Mutations in an antibody Fv against RNA polymerase subunit omega

The target is DNA-directed RNA polymerase subunit omega from Sulfurovum sp.: MRTEQLTAKAMEKVNFDKYLLANAVGKRAEKIANGAEVLLDYDTSGMKYTDIALREIAEGKITVSLEG

The starting Fv, numbered sequentially along each chain: VH: EVQLVESGGGLVQPGGSLRLSCAASGFTFSYRWMNWVRQAPGKGLEWVGQINDKRNNYTTHYAESVKGRFTISRDDSKNSLYLQMNSLKTEDTAVYYCARLLHDRYSLDYWGQGTTVTVSS VL: DIVMTQTPLSLSVTPGQPASISCKSSQSLEDELGISYLNWVLQKPGQSPQRLIYEASGRDSGVPDRFSGSGSGTDFTLKISRVEAEDVGVYYCMQSDEYITFGQGTKLEIK

All structures and binding outcomes described here are computed predictions rather than measurements.

Variant 1. With VH Tyr106 to Arg, VL Asp31 to Asn and VL Glu32 to Ser, the Fv is predicted to bind more loosely than the starting design, which remains the parent sequence. In the parent, VH Tyr106 lies against target Lys48, while VL Glu32 contacts target Thr3 and Thr7 and forms a salt bridge with target Arg55. The variant has no reliable bound model. VL Asn31 should ease repulsion from target Asp51, but losing the salt bridge and placing Arg near a lysine may cost more.

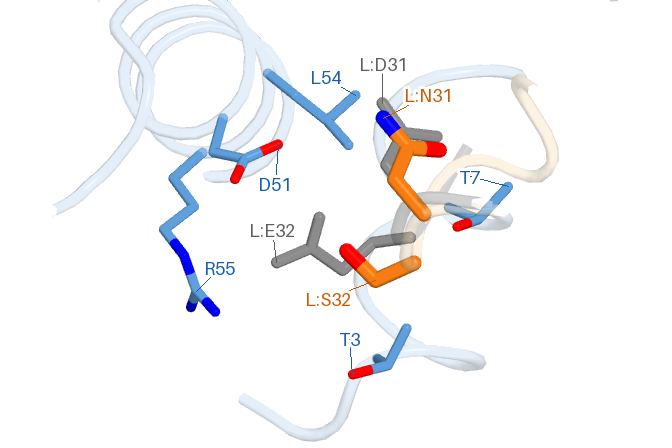
VL Glu32 to Ser and Asp31 to Asn, overlaid on the parent pose near target Thr3, Asp51 and Arg55, with old side chains gray, new ones orange and target residues blue. Here and below, any dashes link polar atoms that lie close in one sampled model; the text counts only contacts that most of the models share.

Variant 2. The predicted effect of VH Asn56 to Arg, Asp104 to Ala and Tyr106 to Asp is to reduce binding. Beforehand, VH Asn56 hydrogen-bonds to target Tyr49, and VH Asp104 rests on target Gly26 and Glu30. The new contacts are uncertain. A bulky Arg near target Tyr49, or loss of the ring against target Lys48, could outweigh the benefit of removing a negative charge beside Glu30.

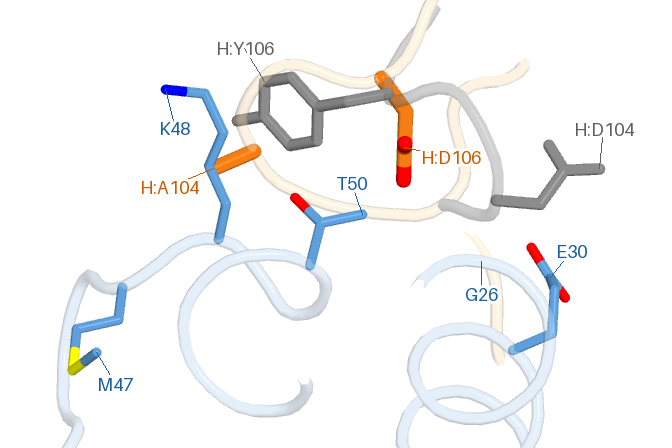
VH Asp104 to Ala and Tyr106 to Asp, overlaid on the parent pose near target Gly26, Glu30 and Lys48.

Variant 3. Carrying VH Asn56 to Pro, VH Asp104 to Glu and VL Leu33 to Ile, the Fv is improved in predicted binding. VH Glu104 keeps the packing on target Gly26 and Glu30 and the backbone hydrogen bond to Glu30, but the like charges are no longer close, perhaps because the longer side chain can turn away. VH Pro56 gives up the hydrogen bond to target Tyr49 and grazes target Gly46. VL residue 33 shifts from target Leu21, Val25 and Leu54 to Lys18, Leu21 and Ala22. Elsewhere, VH Tyr31 gains contact with target Gly35, and VL Glu32 loses its backbone hydrogen bond to target Thr7. No mutation can be credited alone, and all three enter the parent sequence.

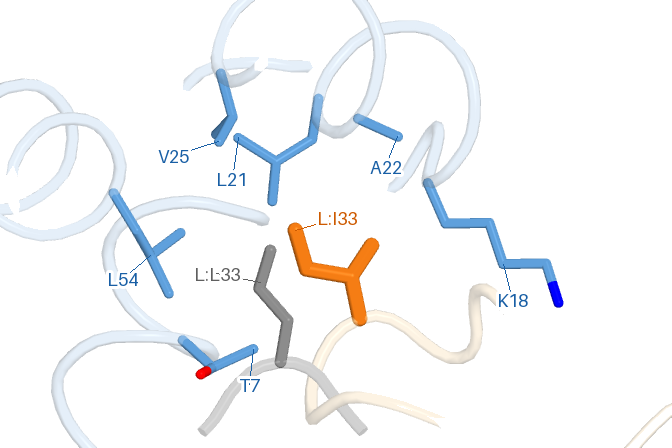
VL Leu33 to Ile among target Lys18, Leu21, Ala22, Val25 and Leu54.

Variant 4. Under VH Trp33 to Tyr, modelled binding is worse. The tryptophan, in CDR-H1, leans on target Lys48, and the tyrosine variant cannot be placed with confidence. Since this is a lone mutation, it shows that another aromatic ring need not be an adequate substitute. The broader indole probably covers this target loop better.

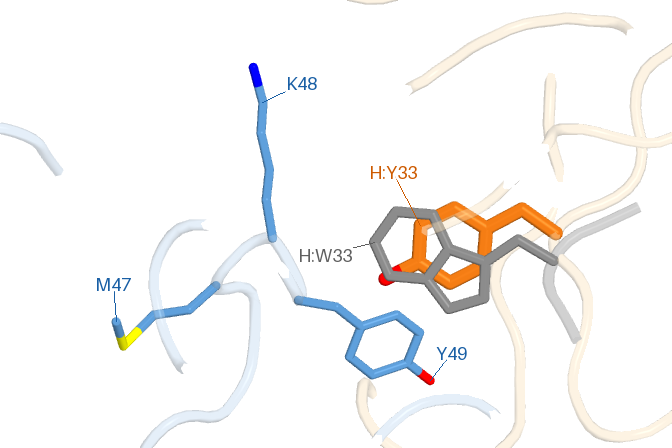
VH Trp33 to Tyr beside target Met47, Lys48 and Tyr49.

Variant 5. Together, VH Arg32 to Tyr, VH His103 to Tyr and VL Ile33 to Val make predicted binding much weaker. VH Arg32 forms a salt bridge with target Glu30 and a hydrogen bond with target Asn34, while VH His103 fits against target Ala29, Ala33 and Tyr49. No dependable complex emerges, so we reason from chemistry: Tyr cannot replace the arginine's charge and may crowd the histidine's site, and Val offers less surface to target Leu21.

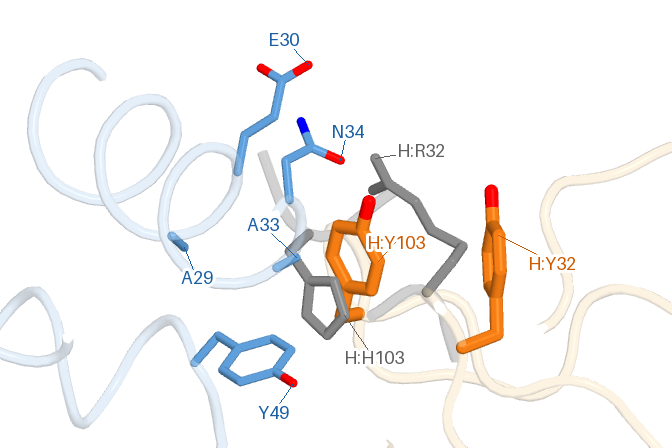
VH His103 to Tyr and Arg32 to Tyr, with target Ala29, Glu30, Ala33, Asn34 and Tyr49.

Variant 6. With VH Thr28 to Tyr, VH Tyr106 to Glu and VL Asp97 to Glu, binding is expected to be far looser than in the parent sequence. There, VH Thr28 only brushes target Ala33 and Asn34. Target Lys48 is held between the VH Tyr106 ring and a backbone hydrogen bond from VL Asp97. The variant's geometry is unresolved. Acidic groups might seem natural partners for lysine, but packing along its aliphatic stem may matter more, and the bulk added at VH 28 could also hurt.

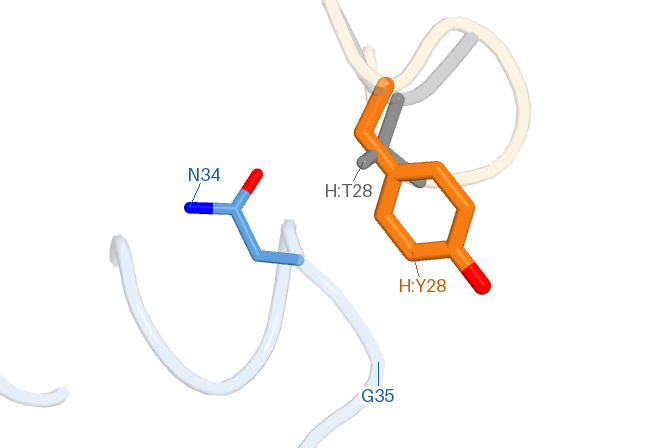
VH Thr28 to Tyr, overlaid on the parent pose near target Asn34 and Gly35.

Variant 7. What VH Glu104 to Asp and VL Glu32 to Phe do is reduce predicted binding. In the parent, VH Glu104 sits against target Gly26 and Glu30, and VL Glu32 against target Thr3. Neither replacement is reliably positioned. Returning to Asp may restore the repulsion from Glu30 seen in the starting design, and the rigid Phe ring may fit poorly, but the two effects cannot be separated.

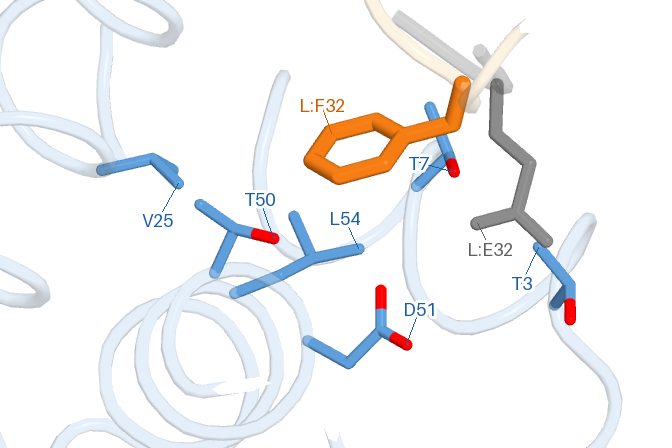
VL Glu32 to Phe near target Thr3, Thr7, Asp51 and Leu54.

Variant 8. Carrying VH Asp53 to Asn and His103 to Tyr, the Fv is severely impaired in computed binding. Both original residues meet target Tyr49, Asp53 through a hydrogen bond and His103 through packing. The variant gives no trustworthy arrangement to inspect. Neutral Asn is generally a weaker acceptor than Asp, and the larger ring may not fit against the target helix at Ala29 and Ala33.

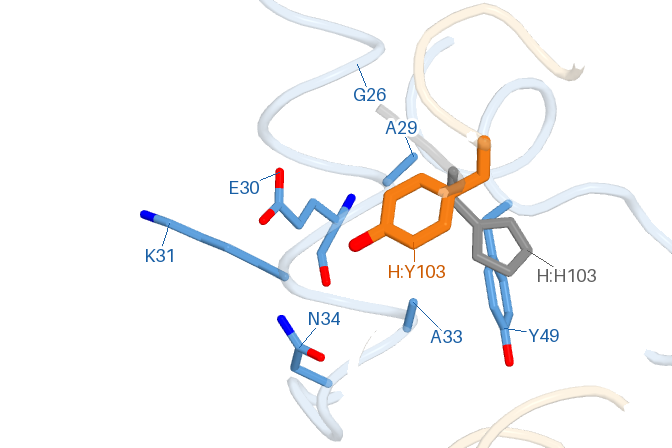
VH His103 to Tyr beside target Ala29, Glu30, Ala33 and Tyr49.

Variant 9. Under VH Trp33 to Tyr, Leu102 to Ser and Glu104 to Asn, predicted binding is far worse. VH Leu102 and Glu104, both in CDR-H3, press against target Glu30 in the parent, and their replacements have no well-defined contacts. The loss exceeds that from Trp33 to Tyr alone, which suggests that shortening one or both CDR-H3 side chains removes useful packing.

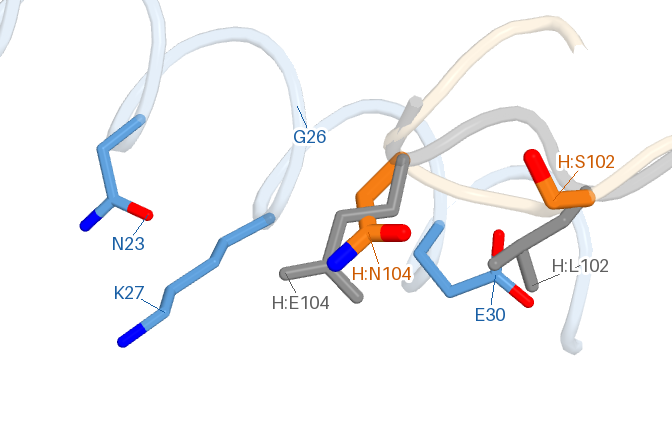
VH Glu104 to Asn and Leu102 to Ser, overlaid on the parent pose near target Gly26, Lys27 and Glu30.

Variant 10. Combining VH Arg32 to Ile, VH His103 to Tyr and VL Asp97 to Glu makes modelled binding much weaker. The binding mode is uncertain, but Ile can supply neither the salt bridge to target Glu30 nor a side-chain hydrogen bond to target Asn34. The longer VL Glu97 might also disturb the backbone contact with target Lys48. VH His103 to Tyr again accompanies a large loss, though always alongside other mutations.

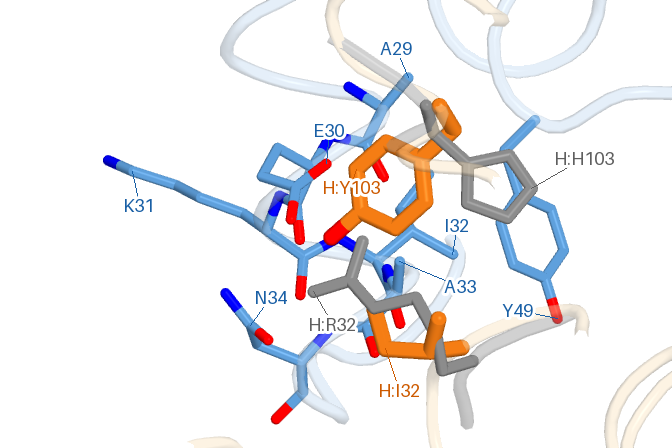
VH His103 to Tyr and Arg32 to Ile, overlaid on the parent pose near target Glu30, Ala33, Asn34 and Tyr49.

Variant 11. With VH Tyr31 to Met, VH Arg32 to Tyr and VL Ile35 to Tyr, the Fv is predicted to bind far more loosely. In the parent, VH Tyr31 covers target Ala33 and Gly35, and VL Ile35 touches target Ala22. The variant finds no convincing placement. Loss of the arginine's pairing with target Glu30 is a suspect shared with variants 5 and 10, although either packing change could contribute.

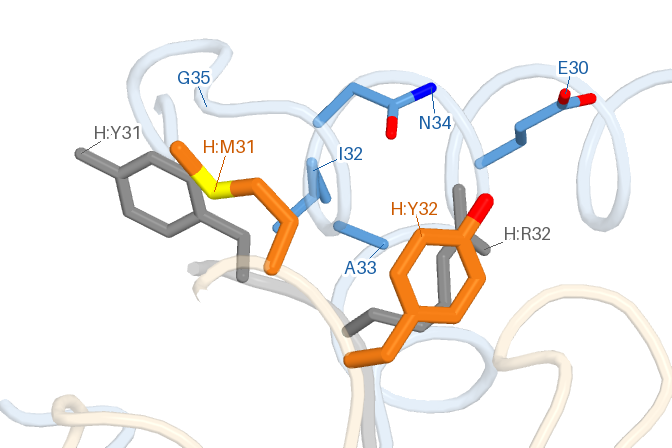
VH Tyr31 to Met and Arg32 to Tyr, with target Glu30, Ala33, Asn34 and Gly35.

Variant 12. The effect of VL Glu32 to Leu is to boost predicted binding greatly. In CDR-L1, Glu touched target Thr3, and Leu keeps that contact while also reaching target Leu54. A branched nonpolar side chain plausibly suits this patch better than a carboxylate, which is costly to strip of water. Across the interface, the VH Tyr31 backbone and VH Arg55 gain hydrogen bonds to target Tyr49, and VH Trp33 meets target Met47, while VH Arg55 releases the backbone of target Ala36. This variant becomes the parent sequence.

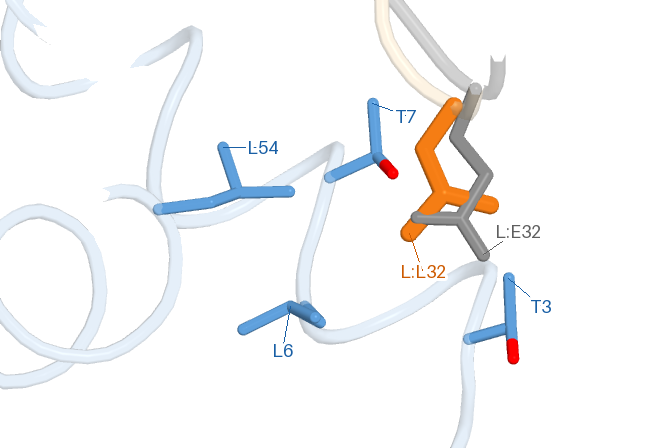
VL Glu32 to Leu among target Thr3, Leu6, Thr7 and Leu54.

Variant 13. Carrying VH Ser30 to Arg and VL Tyr37 to Arg, the Fv shows improved computed binding. VH residue 30 has no persistent target contact before or after, and VL residue 37 loses a faint touch on target Thr50. VL Ile35 gains packing against target Tyr19, while VL Asp97 loses a salt bridge with target Lys48. These contacts do not readily explain the gain. Both mutations join the parent sequence.

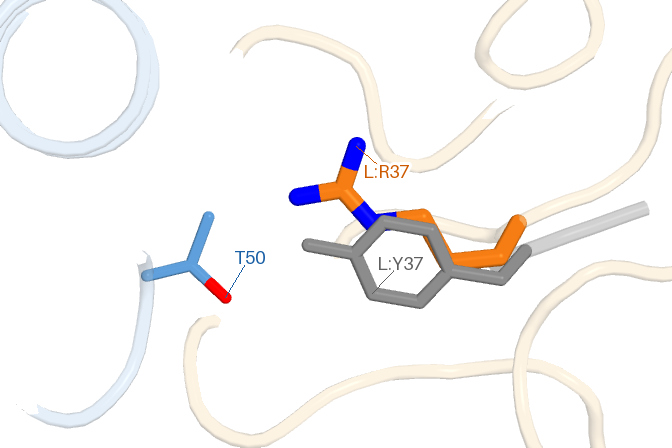
VL Tyr37 to Arg near target Thr50.

Variant 14. Under VH Glu104 to Arg, VH Tyr106 to Gln and VL Ile33 to Tyr, predicted binding is worse. Both VH replacements keep the earlier contacts and add hydrogen bonds, Arg104 to target Asn23 and Gln106 to target Thr50. VL Tyr33 stays on the hydrophobic patch but loses target Lys18, and VL Ile35 loses target Tyr19. New hydrogen bonds compete with water, and here they may not repay the lost packing.

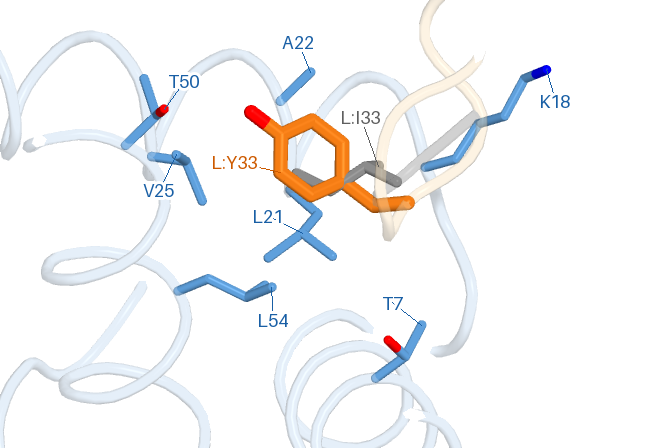
VL Ile33 to Tyr among target Lys18, Leu21, Ala22, Val25 and Leu54.

Variant 15. VL Ile33 to Leu makes no appreciable difference to modelled binding. Leu retains target Leu21, Val25 and Leu54 but gives up Lys18 and Ala22, and VL Ile35 again parts from target Tyr19. Either aliphatic isomer seems sufficient, so losing Lys18 and Tyr19 is unlikely by itself to explain variant 14. The parent sequence keeps Ile.

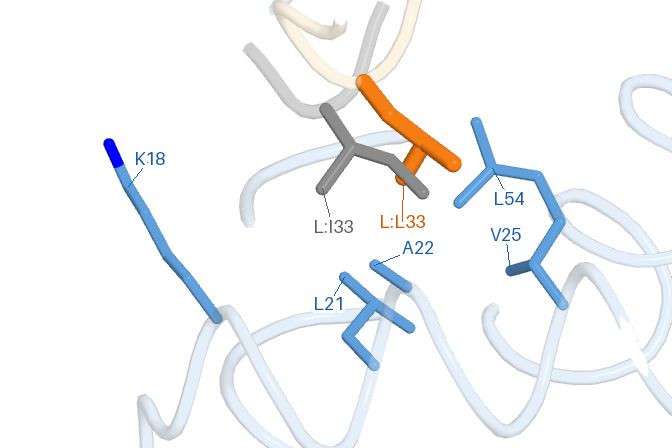
VL Ile33 to Leu beside target Lys18, Leu21, Ala22, Val25 and Leu54.

Variant 16. With VH Arg32 to Trp, binding is expected to be far looser than in the parent sequence. Arg pairs with target Glu30 and hydrogen-bonds to target Asn34, whereas the Trp variant has no credible bound model. This mutation isolates the position. Since Tyr and Ile here also accompany large losses, the missing charged, polar group is the likeliest common cause.

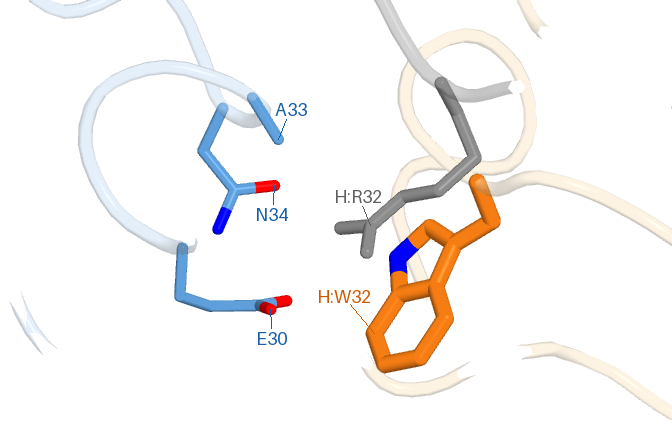
VH Arg32 to Trp near target Glu30, Ala33 and Asn34.

The best design is variant 13, predicted to bind far better than the start. It carries VH Ser30 to Arg, Asn56 to Pro and Asp104 to Glu, with VL Glu32 to Leu, Leu33 to Ile and Tyr37 to Arg.

Its sequence: VH: EVQLVESGGGLVQPGGSLRLSCAASGFTFRYRWMNWVRQAPGKGLEWVGQINDKRPNYTTHYAESVKGRFTISRDDSKNSLYLQMNSLKTEDTAVYYCARLLHERYSLDYWGQGTTVTVSS VL: DIVMTQTPLSLSVTPGQPASISCKSSQSLEDLIGISRLNWVLQKPGQSPQRLIYEASGRDSGVPDRFSGSGSGTDFTLKISRVEAEDVGVYYCMQSDEYITFGQGTKLEIK

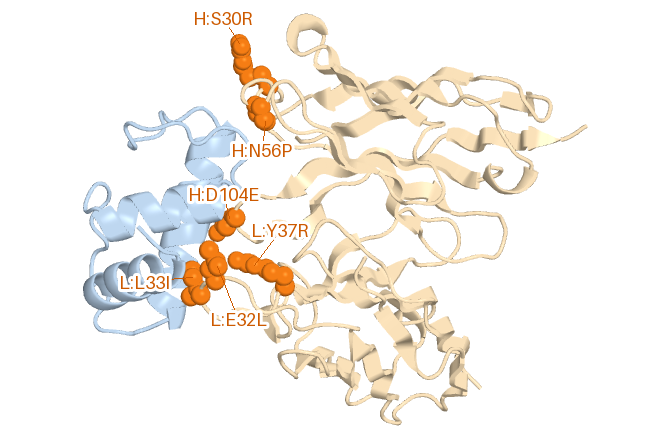
The whole final complex, with the target pale blue, the Fv pale orange and side chains that differ from the start as orange spheres.

The predictions favor a binder that engages three regions of this target. At the patch formed by target Thr3, Leu21, Val25 and Leu54, they favor medium-sized aliphatic side chains: Leu at VL 32, the clearest individual gain, and Ile or Leu at VL 33. Along the helix bearing target Glu30, they favor Arg at VH 32 for its salt bridge and hydrogen bond, with His at VH 103 and Glu at VH 104 supported only by combined mutations. Around target Lys48 and Tyr49, they favor the broad ring of Trp at VH 33. The best model also keeps VH Tyr106 for packing there, and VH Tyr31, Asp53 and Arg55 and VL Asp97 for hydrogen bonds.

The predictions argue most directly against replacing VH Arg32, shrinking VH Trp33 or leaving Glu at VL 32. Less directly, they discourage Tyr at VH 103, charged residues at VH 106 and aromatic rings at VL 32, 33 or 35.